Mutating a minibinder against a CcdB family protein

The target was a CcdB family protein from Sphingorhabdus sp.

Target sequence: MARFDIYKGANAGSLLLDIQSDLLDEFGSRVVVPLLPAEGMQSVSRLHPEFVINDEHYIMSTHLIFAIPVDRLGAKIGSLAQDDLVITSAVDKLFSGY

Starting binder: HRYIIIPLPFDEKGLYAVIIMARDEEGKLRVYVGFSVEADEDEKSFSPEEIQRFRERAERFAEERGIDARLVRVREYYIDGFNILTLTFVERSS

Predicted complex (target, then binder):
């Protein structure tokens, strides 16, 4: 379980992106952001970037950030660690004045 | 990174909390306090009493840390089996 890992969410077709620091692994929860299936090119922005995962398009819904218990995370399906700058920029934008 | 995420351990079943602190574009401290409560689909909202209790907990958290801030936003939403309440505080002028 590492920062920027991606998990299946409870809703069909959605994913959860782990944005919690690896230095805080001692808690029983993770801070996640939903990745929701994209319905087009609308709403892509610094706050809501788009990612392609397994040939499907997702929007990082940064404003829906929440804490989830570790035992409620679904199967790990991958990682967006290569996109760390885009992700951290989105979270920074959320809390800089959103 | 201009933000810090602080997960909070809570001993109540089904309740999880997080503090996120960042400075806004004007340099003022913003404190986001989020509460996640496990809920069934037919319980997709907080009662006014629940919102008040969580607000008081968030205000106490700020007071304990010497943060003099004003509540400027309350948001609630339901995602992935959880009711989420977030409260945003902005540091009062020094």
């Amino acid at each position: 379980m590492a920062r920027f890992d991606i998990y299946k969410g409870a809703n069909a077709g959605s994913l959860l992106l782990d944005i919690q620091s690896d230095l805080l692994d001692e808690f029983g929860s993770r801070v996640v952001v939903p990745l929701l299936p994209a319905e087009g090119m609308q709403s892509v922005s610094r706050l809501h970037p788009e990612f392609v995962i397994n040939d499907e398009h997702y929007i990082m819904s940064t404003h829906l950030i929440f804490a989830i218990p570790v035992d409620r995370l679904g199967a790990k399906i991958g990682s967006l660690a290569q996109d760390d700058l885009v992700i951290t920029s989105a979270v920074d934008k959320l809390f800089s004045g959103y | 990174h201009r933000y810090i995420i602080i997960p909070l351990p809570f001993d109540e079943k089904g309740l999880y909390a997080v503090i996120i602190m960042a400075r806004d574009e004007e340099g003022k401290l913003r404190v986001y306090v989020g509460f996640s409560v496990e809920a069934d689909e037919d319980e997709k909202s907080f009662s006014p009493e629940e919102i008040q209790r969580f607000r008081e907990r968030a205000e106490r958290f700020a007071e304990e840390r010497g943060i003099d801030a004003r509540l400027v936003r309350v948001r609630e939403y339901y995602i992935d089996g959880f009711n989420i309440l977030t409260l945003t505080f902005v540091e009062r002028s020094s």

All structures and binding effects here were predicted, so experiments might show something different.

Round 1 introduced R73P and Y77V, and the variant was predicted to associate less readily than its parent, the starting binder. R73 had hydrogen-bonded to the backbone of target Y98, whereas proline made no lasting contact. V77 still lay against target L64 but lost tyrosine's bond to the backbone of target I65. Proline may have disturbed the strand holding both positions, though it was not tested alone. Both mutations were dropped.

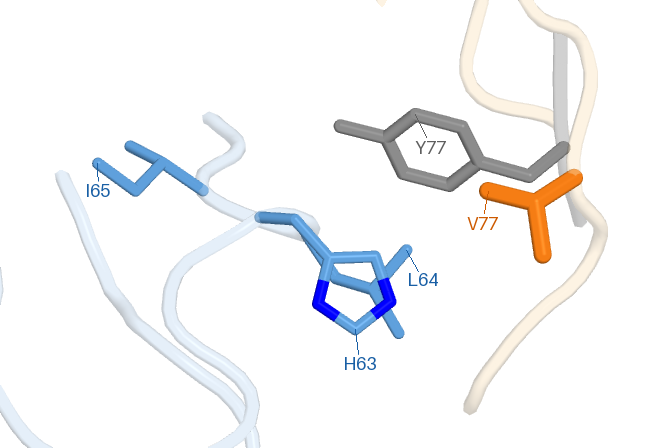
Y77V beside target H63, L64 and I65, with the old side chain gray, the new one orange and target residues blue. These views use one predicted model apiece and draw its polar contacts as dashes; the discussion ignores those that don't recur across predictions.

Round 2 tried Y77S, which was predicted to be binding-neutral. Serine only grazed target L64 and lost the bond to target I65, while binder R30 and Y32 gained contacts with target F95 and L94, respectively. Either these compensated or the tyrosine had contributed little. The parent stayed.

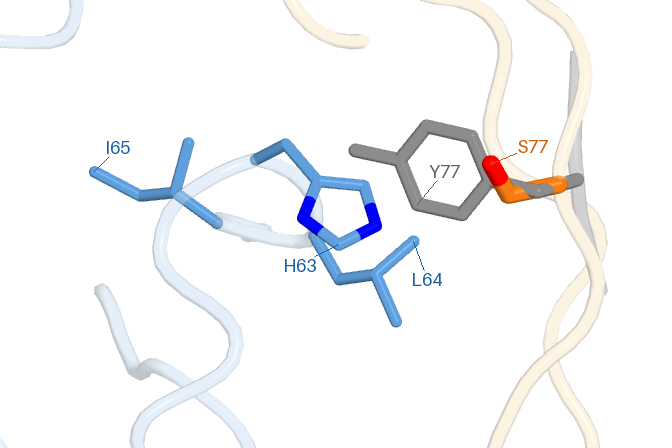
Y77S beside target H63, L64 and I65.

Round 3 paired Y3N with V18N, and the computed effect on binding was neutral. Y3 had rested on V91 and D92 of a target helix, whereas N3 merely brushed target F95. N18 met target V31 as valine had. Neither original side chain seemed essential, and the parent was retained.

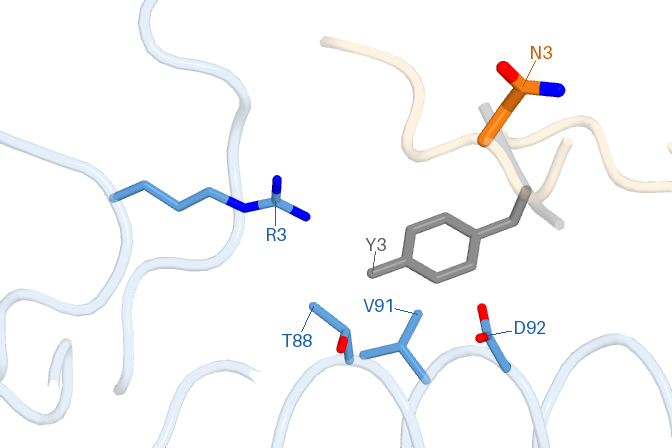
Y3N near target R3, T88, V91 and D92.

Round 4 made D80E, and the modeled complex suggested tighter binding. In a binder loop, D80 had touched target G9 and A10 and hydrogen-bonded to the backbones of target A10 and N11. Glutamate gave up the N11 bond but added packing against target L16 and F66, plus a bond from its own backbone to target R72. With the charge unchanged, the extra methylene probably supplied useful reach and nonpolar surface. This variant became the parent.

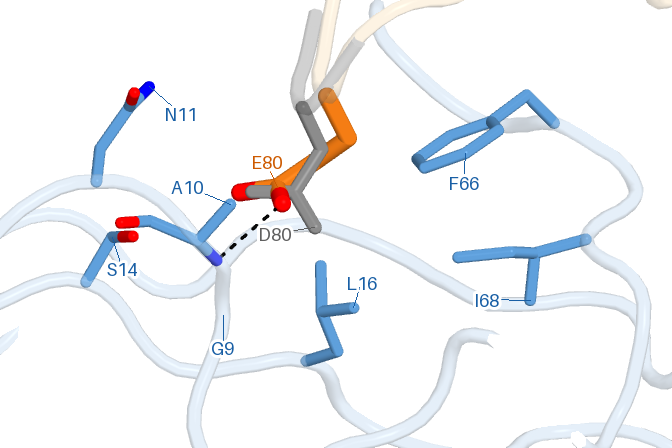
D80E among target G9, A10, N11, S14, L16 and F66.

Round 5 combined R2M and R73L, giving a variant expected to associate about as readily as the parent. R2 had held no stable contact, and methionine only skimmed target D92. L73 lost the bond to the backbone of target Y98, while binder R75 gained one to that of target H63. R73 thus looked dispensable, but neither mutation was kept.

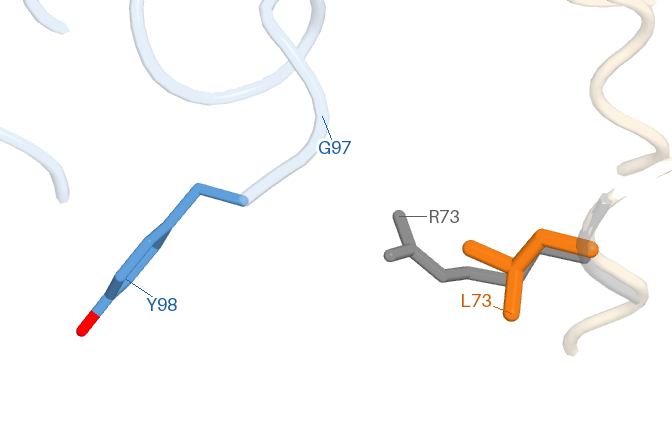
R73L near target G97 and Y98.

Round 6 brought H1S and I84V, which together were predicted to help binding. Serine, like histidine, scarcely reached target D92, and valine, one carbon smaller than isoleucine, still sat against target F66. These contacts did not explain the gain, and neither mutation could be credited alone. Both were carried forward.

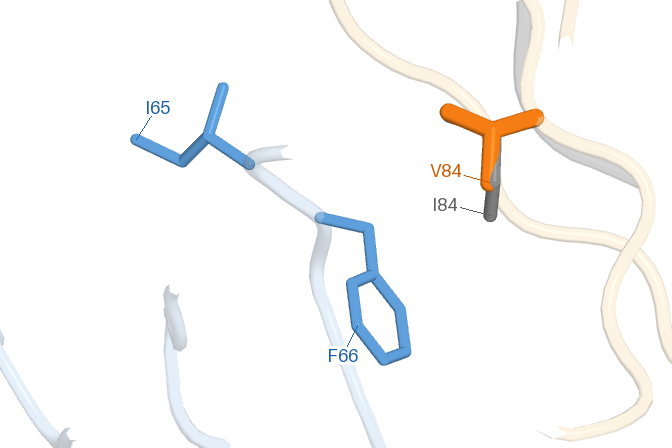
I84V beside target I65 and F66.

Round 7 introduced V18Y and T86R, with a favorable computed effect on binding. V18 had touched target V31 and A67, whereas tyrosine spanned target V31 and F66, joining binder I79, E80, F82 and V84 around that phenylalanine. T86 had made no persistent contact, but the longer arginine hydrogen-bonded to the backbone of target H63. Aromatic packing, the new bond or both could have been responsible. The pair entered the parent.

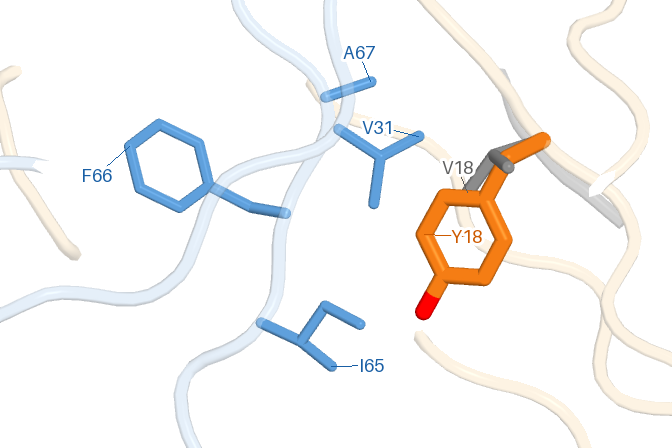
V18Y near target V31, I65, F66 and A67.

Round 8 tried A22G with E25D, and the model suggested looser binding. A22 had nestled against target F95 and S96, and E25 against target Y98. Their shorter replacements made only glancing contacts, and binder R2 lost its hold on target Y98. Trimming these side chains probably left the target's C-terminal end less well supported. The parent was unchanged.

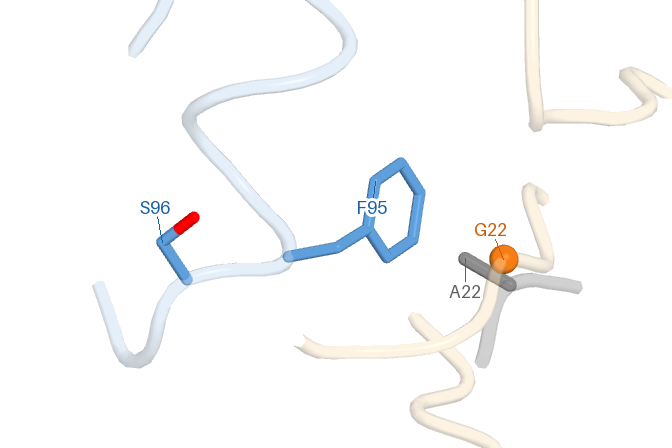
A22G beside target F95 and S96.

Round 9 made Y16E and I20L, and this variant was predicted to associate less readily than the parent. E16 kept tyrosine's contacts with target S29, A67 and P69 and added a hydrogen bond to S29. L20 retained target F95 and also reached target V91. The added contacts may have been outweighed by the cost of placing a charge against alanine and proline, or by leucine's different shape. Both were discarded.

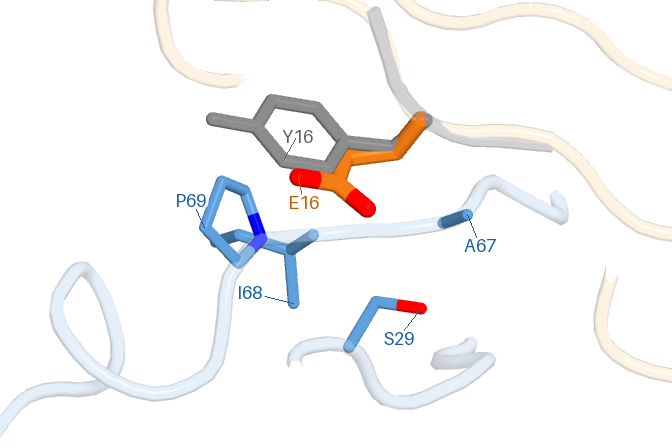
Y16E near target S29, A67, I68 and P69.

Round 10 paired I20L with I79V, a combination expected to hinder binding. Position 20 stayed against target F95, while shortening I79 preserved contact with target F66 but lost target P34. That missing hydrophobic contact offered one explanation. However, both variants containing I20L had fared worse, so the loss of a strand-favoring, beta-branched isoleucine was another. The parent remained.

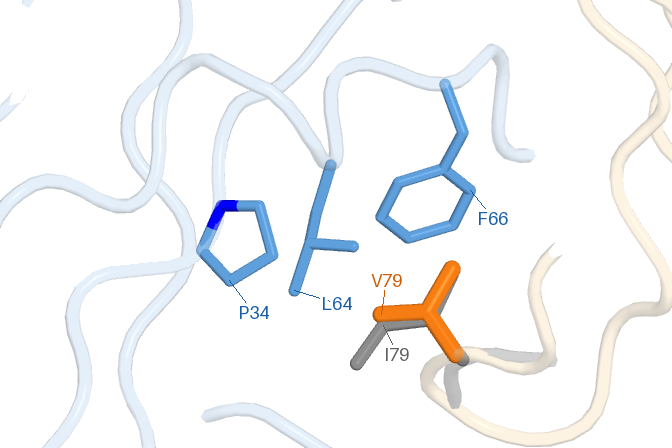
I79V beside target P34, L64 and F66.

Round 11 tested I5R, and its predicted effect on binding was unfavorable. Isoleucine had covered the hydrophobic target residues I19 and V31. Arginine exchanged that packing for a hydrogen bond to the I19 backbone and brought its positive charge close to target R3. The bond apparently could not repay the lost packing and the repulsion, and I5 was retained.

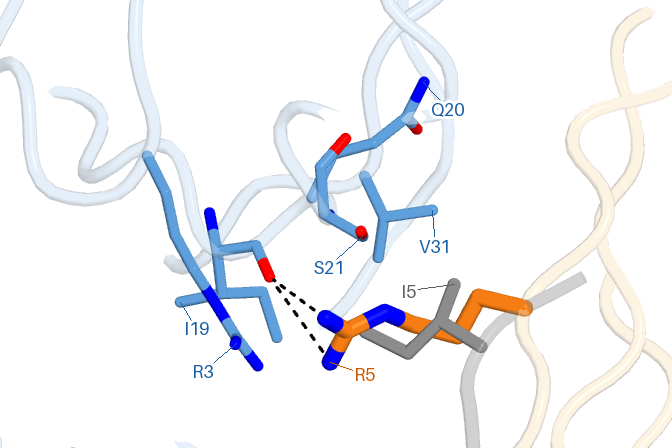
I5R among target R3, I19, Q20, S21 and V31.

Round 12 combined R2D and Y18W, and the modeled complex pointed to looser binding. In this parent, R2 lay along target D92, S96 and Y98 and hydrogen-bonded to D92 and Y98, despite the nearby positive charge of target R46. Aspartate held none of these contacts, perhaps being too short or repelled by D92. W18 kept target V31 and F66 and added target I65 and A67, so its broader contact either failed to compensate or itself fitted poorly. Neither was adopted.

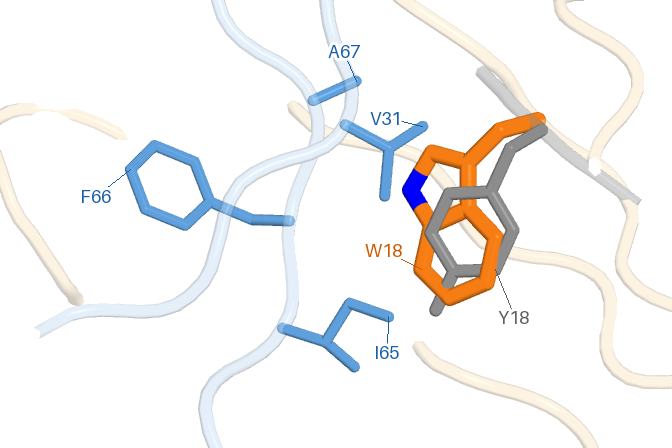
Y18W near target V31, I65, F66 and A67.

Round 13 introduced Y18F and E25Y, yielding a variant computed to associate less readily. F18 still met target V31 and F66, and Y25 still met target Y98, so the local contacts gave no clear reason. Elsewhere, binder S1 and Y3 left target T88, and binder R2 lost its bond to target Y98. The parent was kept.

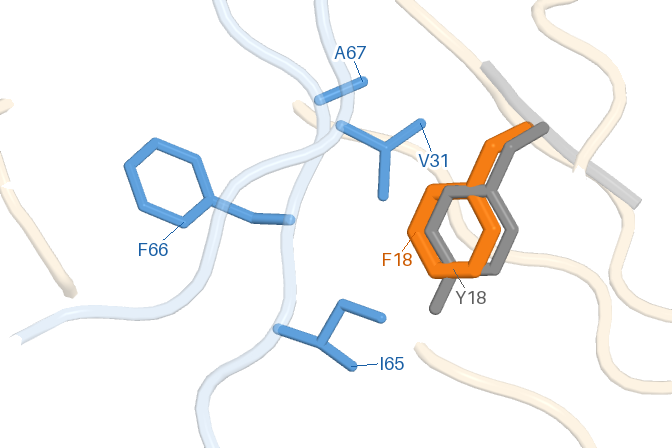
Y18F near target V31, I65, F66 and A67.

Round 14 made R2T and Y16L, which were predicted to hinder binding. Threonine reduced arginine's network to a faint touch on target D92. Leucine preserved tyrosine's contacts with target S29, A67 and P69 and added target I68. Losing arginine's reach or tyrosine's flat ring could each have mattered, and both mutations were dropped.

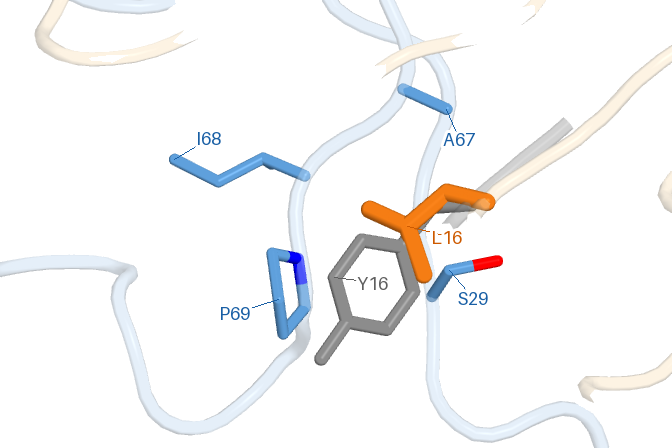
Y16L near target S29, A67, I68 and P69.

Round 15 tested I20K, with an unfavorable modeled effect on binding. Lysine lay against target F95 as isoleucine had, while binder S1 and R2 lost contacts with target T88 and D92, respectively. Partly shielding a charged group from water at this hydrophobic spot was a likely cost. I20 stayed.

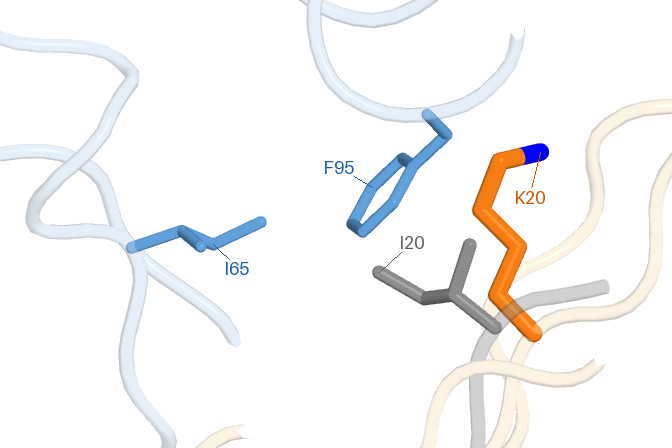
I20K near target I65 and F95.

Round 16 paired P7A with Y77F, and the model suggested essentially unchanged binding. P7 had touched target Q20 and L24, whereas alanine met target F27. F77 still rested on target L64 but, lacking a hydroxyl, lost the bond to the backbone of target I65. As with Y77S, that bond seemed to matter little. The parent was retained.

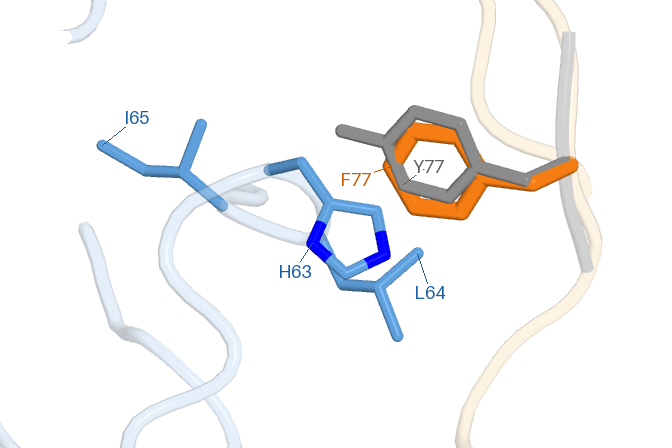
Y77F beside target H63, L64 and I65.

The best design was the parent formed in round 7, carrying H1S, V18Y, D80E, I84V and T86R. It was predicted to bind far better than the starting binder, and its interface was modeled with confidence.

Final binder: SRYIIIPLPFDEKGLYAYIIMARDEEGKLRVYVGFSVEADEDEKSFSPEEIQRFRERAERFAEERGIDARLVRVREYYIEGFNVLRLTFVERSS

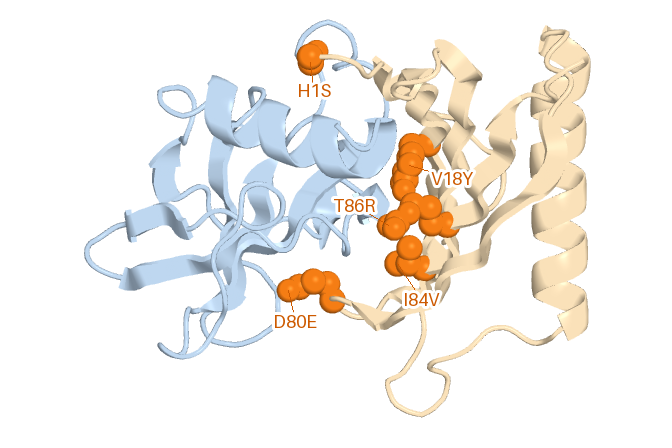
The whole final complex, with the target pale blue, the binder pale orange and side chains that differ from the start shown as orange spheres.

Overall, the predictions favored hydrophobic cover for the target's nonpolar patches: binder I5 on target I19 and V31, binder I20 and A22 on target F95, and binder Y18, I79, F82 and V84 around target F66. Beside these, they favored Y16 against target P69 and long polar side chains able to reach the target backbone: E80 to target A10, R86 to target H63 and R2 to target Y98. The preferences for E80, I5 and I20 were isolated by single mutations, while the others rested on paired mutations or, for F82, contacts alone. Binder positions 3, 7 and 77 appeared more tolerant.

The predictions argued against positive charges at binder positions 5 and 20. Less directly, they disfavored shortening residues 2, 22, 25 or 79, replacing the tyrosines at 16 and 18, leucine at 20 and proline at 73. An added contact or hydrogen bond was not in itself enough to improve predicted binding.